# A Nanobody on an Aromatic Patch: Reading an Interface Edit by Edit

## The starting design and how it sits

The target is a DUF1905 domain-containing protein from Nocardioides. The binder is a nanobody, a single antibody domain that reaches its target mainly through three loops, CDR1, CDR2 and CDR3. Residues are numbered sequentially along each chain, not by an antibody scheme.

Target sequence: MESAAAGGEPDGGGTWEFEAEPWPYETGSWVFVTLPEDVDEEVRLLSGPRRGFGSVRVEVSCGSSTWSTSVFPSADGFVLPLKAAVRRAELLEVGSPARFTLRLL

Starting binder sequence: EVQLLESGGGLVQPGGSLRLSCAASGRQDGIAIMAWFRQAPGKERELVSEINVFGTTNYADSVKGRFTISRDNSKNTLYLQMNSLKPEDTAVYYCNADNMATAPDAGYWGQGTLVTVSS

Predicted starting complex, target first:
Amino acid sequence: MESAAAGGEPDGGGTWEFEAEPWPYETGSWVFVTLPEDVDEEVRLLSGPRRGFGSVRVEVSCGSSTWSTSVFPSADGFVLPLKAAVRRAELLEVGSPARFTLRLL
Amino acid sequence: EVQLLESGGGLVQPGGSLRLSCAASGRQDGIAIMAWFRQAPGKERELVSEINVFGTTNYADSVKGRFTISRDNSKNTLYLQMNSLKPEDTAVYYCNADNMATAPDAGYWGQGTLVTVSS
């Protein structure tokens, strides 16, 4: 299933690798991935001191892109917004799974 | 690529109300969270309220029940309705897109609007 710290063990926690499928919101005006359940739960547990109101600051890597953003709650767990520049650079498409590394900031 | 312009600040007596607006212009893709921050003299900037693209809102404990954040996507405008204002609400209020908690240089900030609550 998901590979917990696939070969790159986190330095004391707070970094995850996972595969997720981008999905559109409001006719594609926004595109997100949903964090897998186990990653979602660990982010909740480890983010308490760093959490804003419900959003959590993260650094994300996909392919050759690394950027900062927030994950924030939805009905199905934390979601990660995919900025258009990153989607173009990494050819991320709705319905096509991609691999992400996420690190708590 | 996104420009944020706050308005609606001013001088108001305790117990009064103000409505802050933040007009967003420019390219808006990838903006999923907008927020209001404030900075009082001598204090660090603090998160007051945020709203995400799904309509979920959050508030600092100090403003719950008194402030209401809202967003009008048709006008690309973020609002903060501030009721029952207190002297401790005095601050410069800043609009933020992408909730600048993610990175100081990755989000967008307005120039701020001053709110003074004084008798």

Nothing here has been tested at the bench: the structures, and every effect on binding, are a model's predictions.

In the starting pose, the binder's CDR2 does much of the work. Its Phe54 packs against target residues Trp23, Tyr25, Phe32, Phe72, Ser74 and Val79, while its neighbour Val53 covers Tyr25, Trp30, Phe32 and Phe72. From CDR1, Ala32 and Ile33 add contacts around Phe72, and the backbone of Ile31 hydrogen-bonds to Trp30. At another edge, binder residues Leu47, Glu50, Asn58 and Ala60 gather around target Phe53, with Glu50 also hydrogen-bonding to Ser55.

Each variant below is compared with the baseline, meaning the best design so far.

## Y59D and A103V

Q: Tyr59 sits in CDR2 and Ala103 in CDR3. What happens when they become aspartate and valine?

A: The variant ranks level with the baseline, which stays unchanged. Tyr59 only grazes target Phe53, and Asp59 does the same. Val103 touches Ser68 lightly where Ala103 touched Arg57. Both positions are marginal in this pose, which probably explains why so little changes, even though Glu50 gains a hydrogen bond to the backbone of Ser55 and Met100 packs against Lys83.

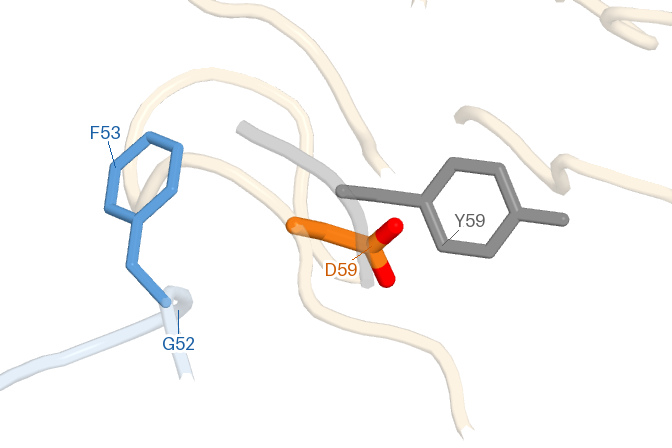
Close-up of Y59D with target residues Gly52 and Phe53; the old side chain is gray, the new one orange and the target blue. Throughout, dashed lines are the polar contacts of just the one model drawn; the text follows the consensus of the predictions, so the two can differ.

## V53I and G107A

Q: Val53 lies in CDR2 and Gly107 in CDR3. How does the design respond to isoleucine and alanine there?

A: This variant is predicted to bind better, and both edits enter the baseline. Ile53 keeps all four of valine's partners: Tyr25, Trp30, Phe32 and Phe72. Position 107 has no steady target contact before or after. The pose also shifts, bringing Met100 onto Ser70 and Phe72. Isoleucine's extra bulk may fill the greasy patch more fully, but the edits arrive together, so the gain cannot be assigned to either.

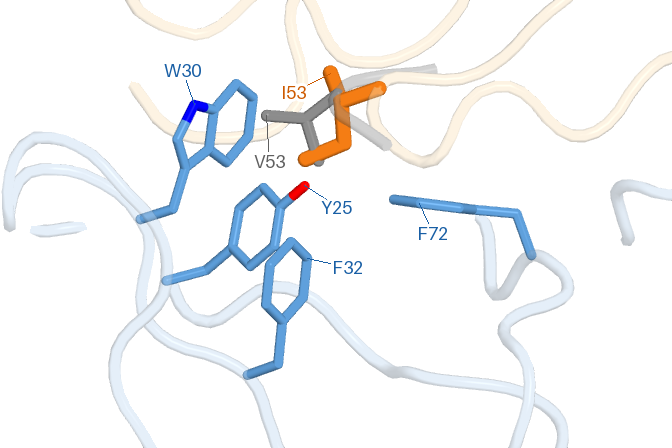
Close-up of V53I with target residues Tyr25, Trp30, Phe32 and Phe72.

## D98L and P104E

Q: Both residues belong to CDR3. What follows when Asp98 becomes leucine and Pro104 becomes glutamate?

A: A large predicted gain follows, and both edits are carried forward. Residue 98 makes no steady target contact in either form. Pro104 makes none either, whereas Glu104 lightly touches Lys83. Nearby, the binder's Asp105 now packs on Thr69 and hydrogen-bonds to it. A negative charge near the positive Lys83 plausibly helps, but the contacts do not separate the two edits or fully account for so large a gain.

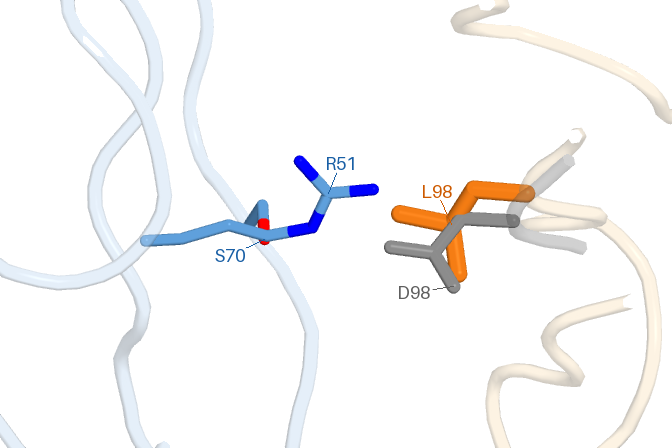
Close-up of D98L with target residues Arg51 and Ser70.

## Y59V and D105W

Q: Tyr59 is in CDR2, and Asp105 is in CDR3. Can they be exchanged for valine and tryptophan?

A: The variant ranks far lower, so the baseline stands. In the baseline, Asp105 forms salt bridges with Arg57 and Lys83 and also holds Thr69. Trp105 packs on Arg57 and Ser70 and hydrogen-bonds to Ser70, but it carries no charge to pair with the two basic residues. That loss is a likely contributor. Val59 gives up only a faint touch on Phe53, while Met100 loses its backbone hydrogen bond to Lys83.

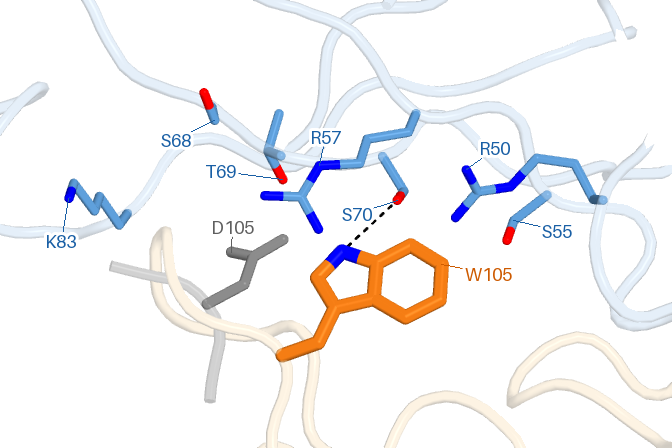
Close-up of D105W with target residues Arg50, Ser55, Arg57, Ser68, Thr69, Ser70 and Lys83.

## G30L and D105E

Q: Gly30 is in CDR1. What if it becomes leucine while Asp105, in CDR3, becomes glutamate?

A: Binding is predicted to be far worse, and neither edit is kept. Leu30 brushes Trp30 just as glycine did. Glu105 keeps the negative charge but makes no steady target contact, losing Arg57, Lys83 and Thr69 together. Glutamate is longer than aspartate, so the site may depend on side-chain size as well as charge, though G30L could share the blame.

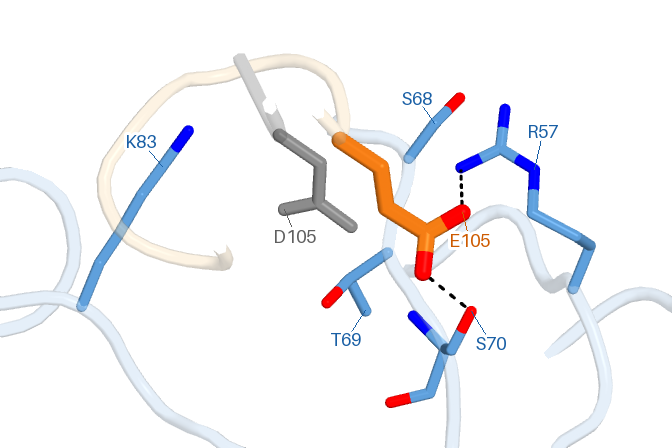
Close-up of D105E with target residues Arg57, Ser68, Thr69, Ser70 and Lys83.

## I33L and E50D

Q: Ile33 is in CDR1 and Glu50 in CDR2. Do the close relatives leucine and aspartate serve as well?

A: Not in this pairing, which ranks lower and leaves the baseline as it was. Ile33 packs on Phe72, but Leu33 finds no steady contact. Glu50 hydrogen-bonds to the backbone of Ser55, whereas Asp50 merely grazes Gly52 and Phe53. Asp105 also loses Thr69. Leucine's different shape may suit the spot by Phe72 less well, but the two edits cannot be told apart here.

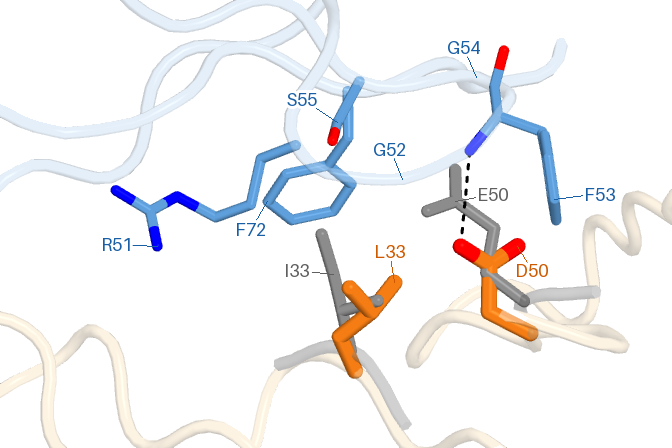
Close-up of I33L and E50D with target residues Arg51, Gly52, Phe53, Gly54, Ser55 and Phe72.

## G30R and N96A

Q: What is the effect of arginine at Gly30 in CDR1 combined with alanine at Asn96 in CDR3?

A: There is no clear predicted change, and the baseline remains. Arg30 packs on Trp30, and its side chain hydrogen-bonds to the backbone of Ser29. Ala96 picks up Phe53, which Asn96 does not reach steadily. Against that, Glu50 loses its bond to the backbone of Ser55, Ala32 loses Trp30 and Thr56 loses Pro73. The gains and losses may roughly cancel.

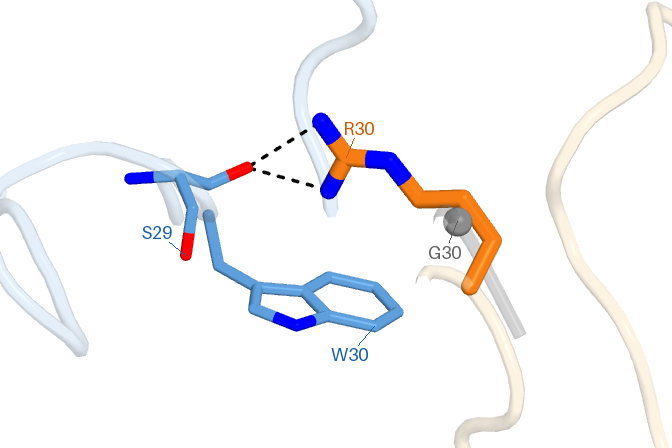
Close-up of G30R with target residues Ser29 and Trp30.

## F54L and L98F

Q: Phe54 belongs to CDR2 and Leu98 to CDR3. What does the model make of leucine at 54 and phenylalanine at 98?

A: It predicts a severe loss, so the baseline is retained. Phe54 packs on Trp23, Tyr25, Phe32, Phe72, Ser74 and Val79. For the variant, the model cannot settle on a reliable placement, so there are no new contacts to compare. Losing an aromatic ring from an aromatic patch is a plausible cost, but L98F may matter too.

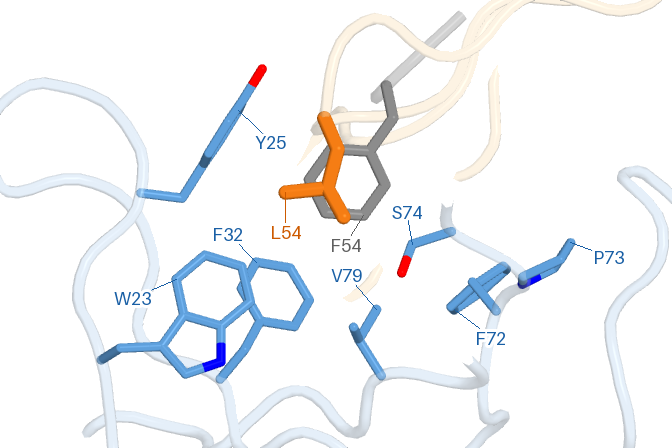
Close-up of F54L with target residues Trp23, Tyr25, Phe32, Phe72, Pro73, Ser74 and Val79.

## A32P and N58H

Q: Ala32 is in CDR1 and Asn58 in CDR2. How do proline and histidine fare in their places?

A: The pair is predicted to bind worse and is not carried forward. Pro32 still packs on Trp30 and Phe72. His58 keeps Phe53 and Gly54 and even adds a side-chain hydrogen bond to the backbone of Phe53. The one listed loss is Ile53's packing on Phe32. Proline's rigidity may disturb the loop, but the contacts alone do not explain the result.

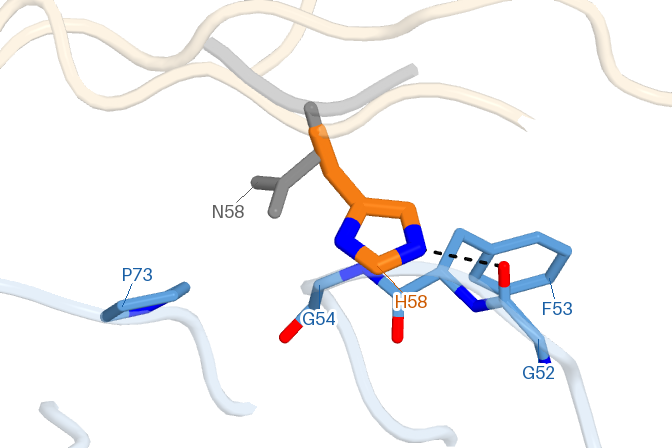
Close-up of N58H with target residues Gly52, Phe53, Gly54 and Pro73.

## Y59F and N96R

Q: Tyr59, in CDR2, loses only its hydroxyl as phenylalanine; Asn96, in CDR3, becomes a charged arginine. What comes of it?

A: The variant ranks far below the baseline, which is unchanged. Phe59 no longer grazes Phe53, and residue 96 has no steady target contact in either form. Met100 loses its backbone hydrogen bond to Lys83. These differences look too small to explain such a large predicted loss, so the cause stays open.

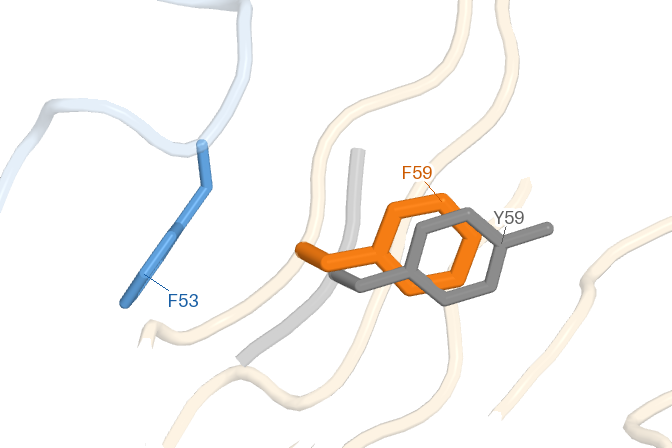
Close-up of Y59F with target residue Phe53.

## I53P and A103L

Q: Ile53 sits in CDR2 and Ala103 in CDR3. What if they turn into proline and leucine?

A: A large predicted loss results, and the baseline holds. Ile53 packs on Tyr25, Trp30, Phe32 and Phe72. Pro53 packs only on Phe72, though its backbone hydrogen-bonds to Tyr25. Leu103, by contrast, gains packing on Trp67 and a backbone hydrogen bond to Lys83. The lost greasy contact at 53 is the likelier problem, since the contacts at 103 improve.

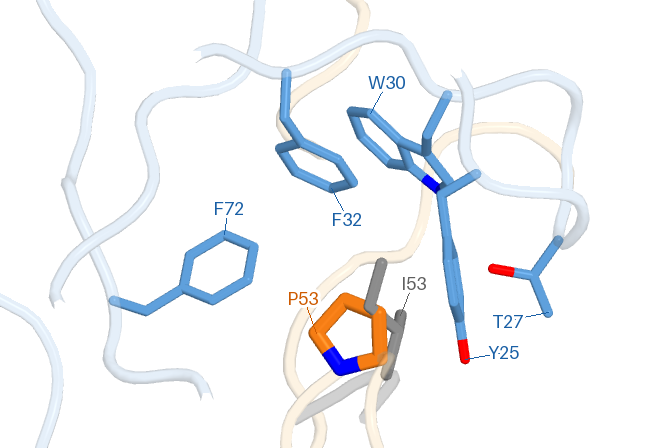
Close-up of I53P with target residues Tyr25, Thr27, Trp30, Phe32 and Phe72.

## I33V and E104F

Q: Does CDR1 accept valine for Ile33 while CDR3 takes phenylalanine for Glu104?

A: The combination ranks far lower, leaving the baseline in place. Val33 is smaller and only skims Phe72, where Ile33 packs. Phe104 still touches Lys83 lightly, but without glutamate's negative charge. Asp105 loses its hydrogen bond to Thr69, and Met100 loses its backbone bond to Lys83. Reduced bulk at 33 and lost charge at 104 are both plausible causes.

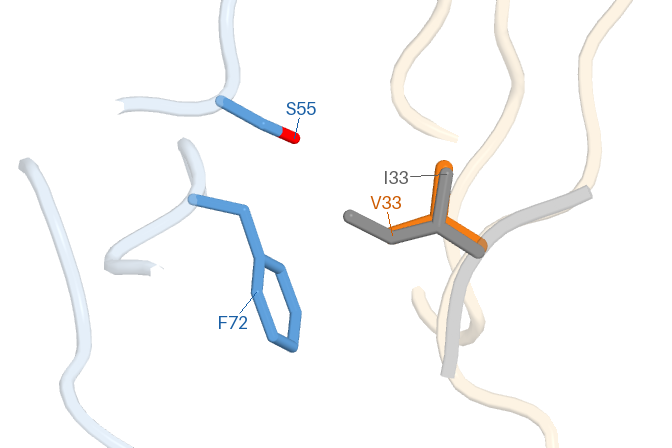
Close-up of I33V with target residues Ser55 and Phe72.

## I31T and F54L

Q: Ile31 is in CDR1. What happens when it becomes threonine and Phe54, in CDR2, becomes leucine?

A: The variant is predicted to bind worse, and the baseline keeps both original residues. Thr31 touches Trp30 as lightly as Ile31 does. Leu54 retains Tyr25 and Phe32 but loses Trp23, Phe72, Ser74 and Val79, while neighbouring Ile53 loses Tyr25 and Phe32. Leucine's smaller, non-aromatic side chain probably covers this patch less well.

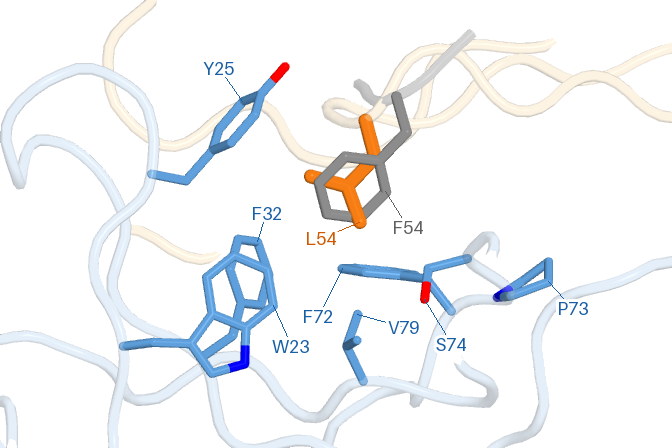
Close-up of F54L with target residues Trp23, Tyr25, Phe32, Phe72, Pro73, Ser74 and Val79.

## A32M and D105F

Q: Ala32, in CDR1, becomes the much larger methionine, and Asp105, in CDR3, becomes phenylalanine. Where does that leave the design?

A: It ranks far lower, so neither edit is adopted. The model gives no trustworthy placement for the variant, and its new contacts cannot be read. What is known is the baseline: Ala32 packs on Trp30 and Phe72, and Asp105 pairs with Arg57 and Lys83. Phenylalanine cannot supply that charge, a likely but unisolated part of the loss.

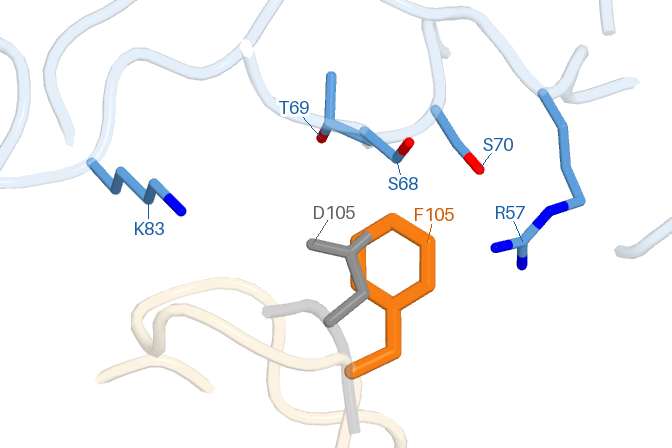
Close-up of D105F with target residues Arg57, Ser68, Thr69, Ser70 and Lys83.

## N58S and A103F

Q: Asn58, in CDR2, shrinks to serine, and Ala103, in CDR3, grows to phenylalanine. What is the outcome?

A: The variant ranks higher, and both edits join the baseline. Ser58 keeps its packing on Phe53 but gives up Gly54. Ala103 barely reaches Lys83, whereas Phe103 packs on Trp67 and Val86. The new nonpolar contact at 103 is a reasonable source of the predicted gain, although N58S is not tested separately.

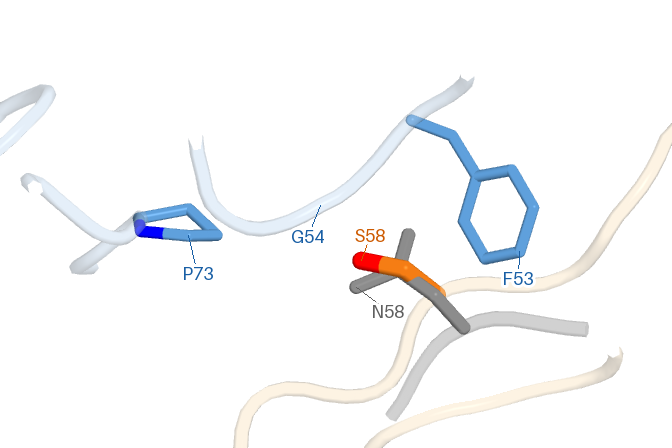
Close-up of N58S with target residues Phe53, Gly54 and Pro73.

## E50D and F103L

Q: Glu50, in CDR2, becomes aspartate, and Phe103, in CDR3, becomes leucine. Does the ranking move?

A: Hardly; the variant is about even with the baseline, which stays. Glu50 packs on Gly54 and Ser55 and hydrogen-bonds to Ser55, while the shorter Asp50 only grazes both. Leu103 touches Trp67, Ser68, Lys83 and Val86 lightly, where Phe103 packs firmly on Trp67 and Val86. The contacts thin out without a matching predicted loss, and they do not show why.

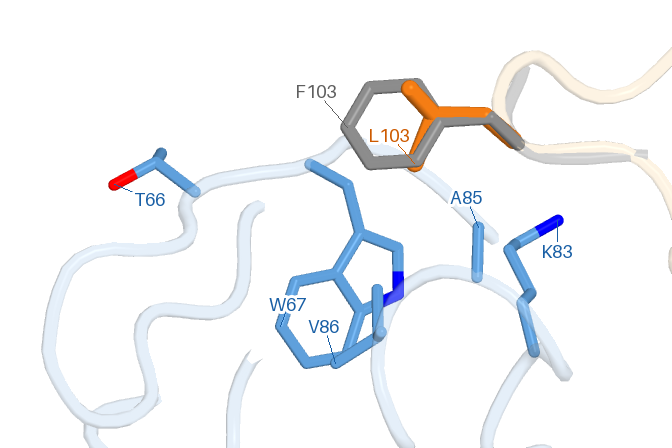
Close-up of F103L with target residues Thr66, Trp67, Lys83, Ala85 and Val86.

## The best design

The best design is the baseline carrying V53I, G107A, D98L, P104E, N58S and A103F. It ranks far higher than the starting design.

Final binder sequence: EVQLLESGGGLVQPGGSLRLSCAASGRQDGIAIMAWFRQAPGKERELVSEINIFGTTSYADSVKGRFTISRDNSKNTLYLQMNSLKPEDTAVYYCNALNMATFEDAAYWGQGTLVTVSS

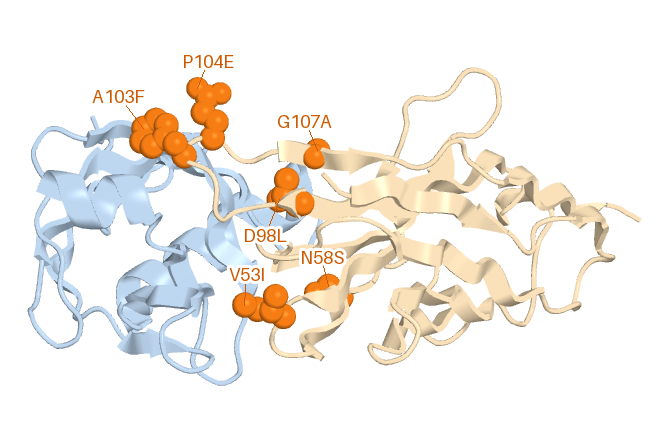
The whole final complex, with the target pale blue, the binder pale orange and the side chains that differ from the start shown as orange spheres.

## What this target wants from a binder

The predictions favor a greasy, well-filled centre. Binder residues 53 and 54 carry it, against Trp23, Tyr25, Trp30, Phe32 and Phe72. Isoleucine suits 53 and proline appears to fail there; phenylalanine suits 54, and both variants with leucine rank lower. Position 33 seems to want isoleucine against Phe72, since the leucine and valine variants both lose ground, though each has a partner edit.

Beside that centre, the predictions favor aspartate at 105, close to Lys83 and Thr69. Tryptophan, glutamate and phenylalanine all accompany large losses, so neither bulk nor charge alone seems enough. Glutamate at 104 may add helpful negative charge.

At 103, a large nonpolar side chain can reach Trp67 and Val86; phenylalanine is in the best design, and leucine ranks level in one pairing. Serine is accepted at 58. Position 50 is less settled: aspartate appears in one lower-ranked variant and one level one.

The things to avoid are shrinking the side chains that cover the aromatic patch, replacing Asp105, and trusting contacts alone. Edits at 59 and 96, where contact is slight or absent, appear in both level and far lower-ranked variants.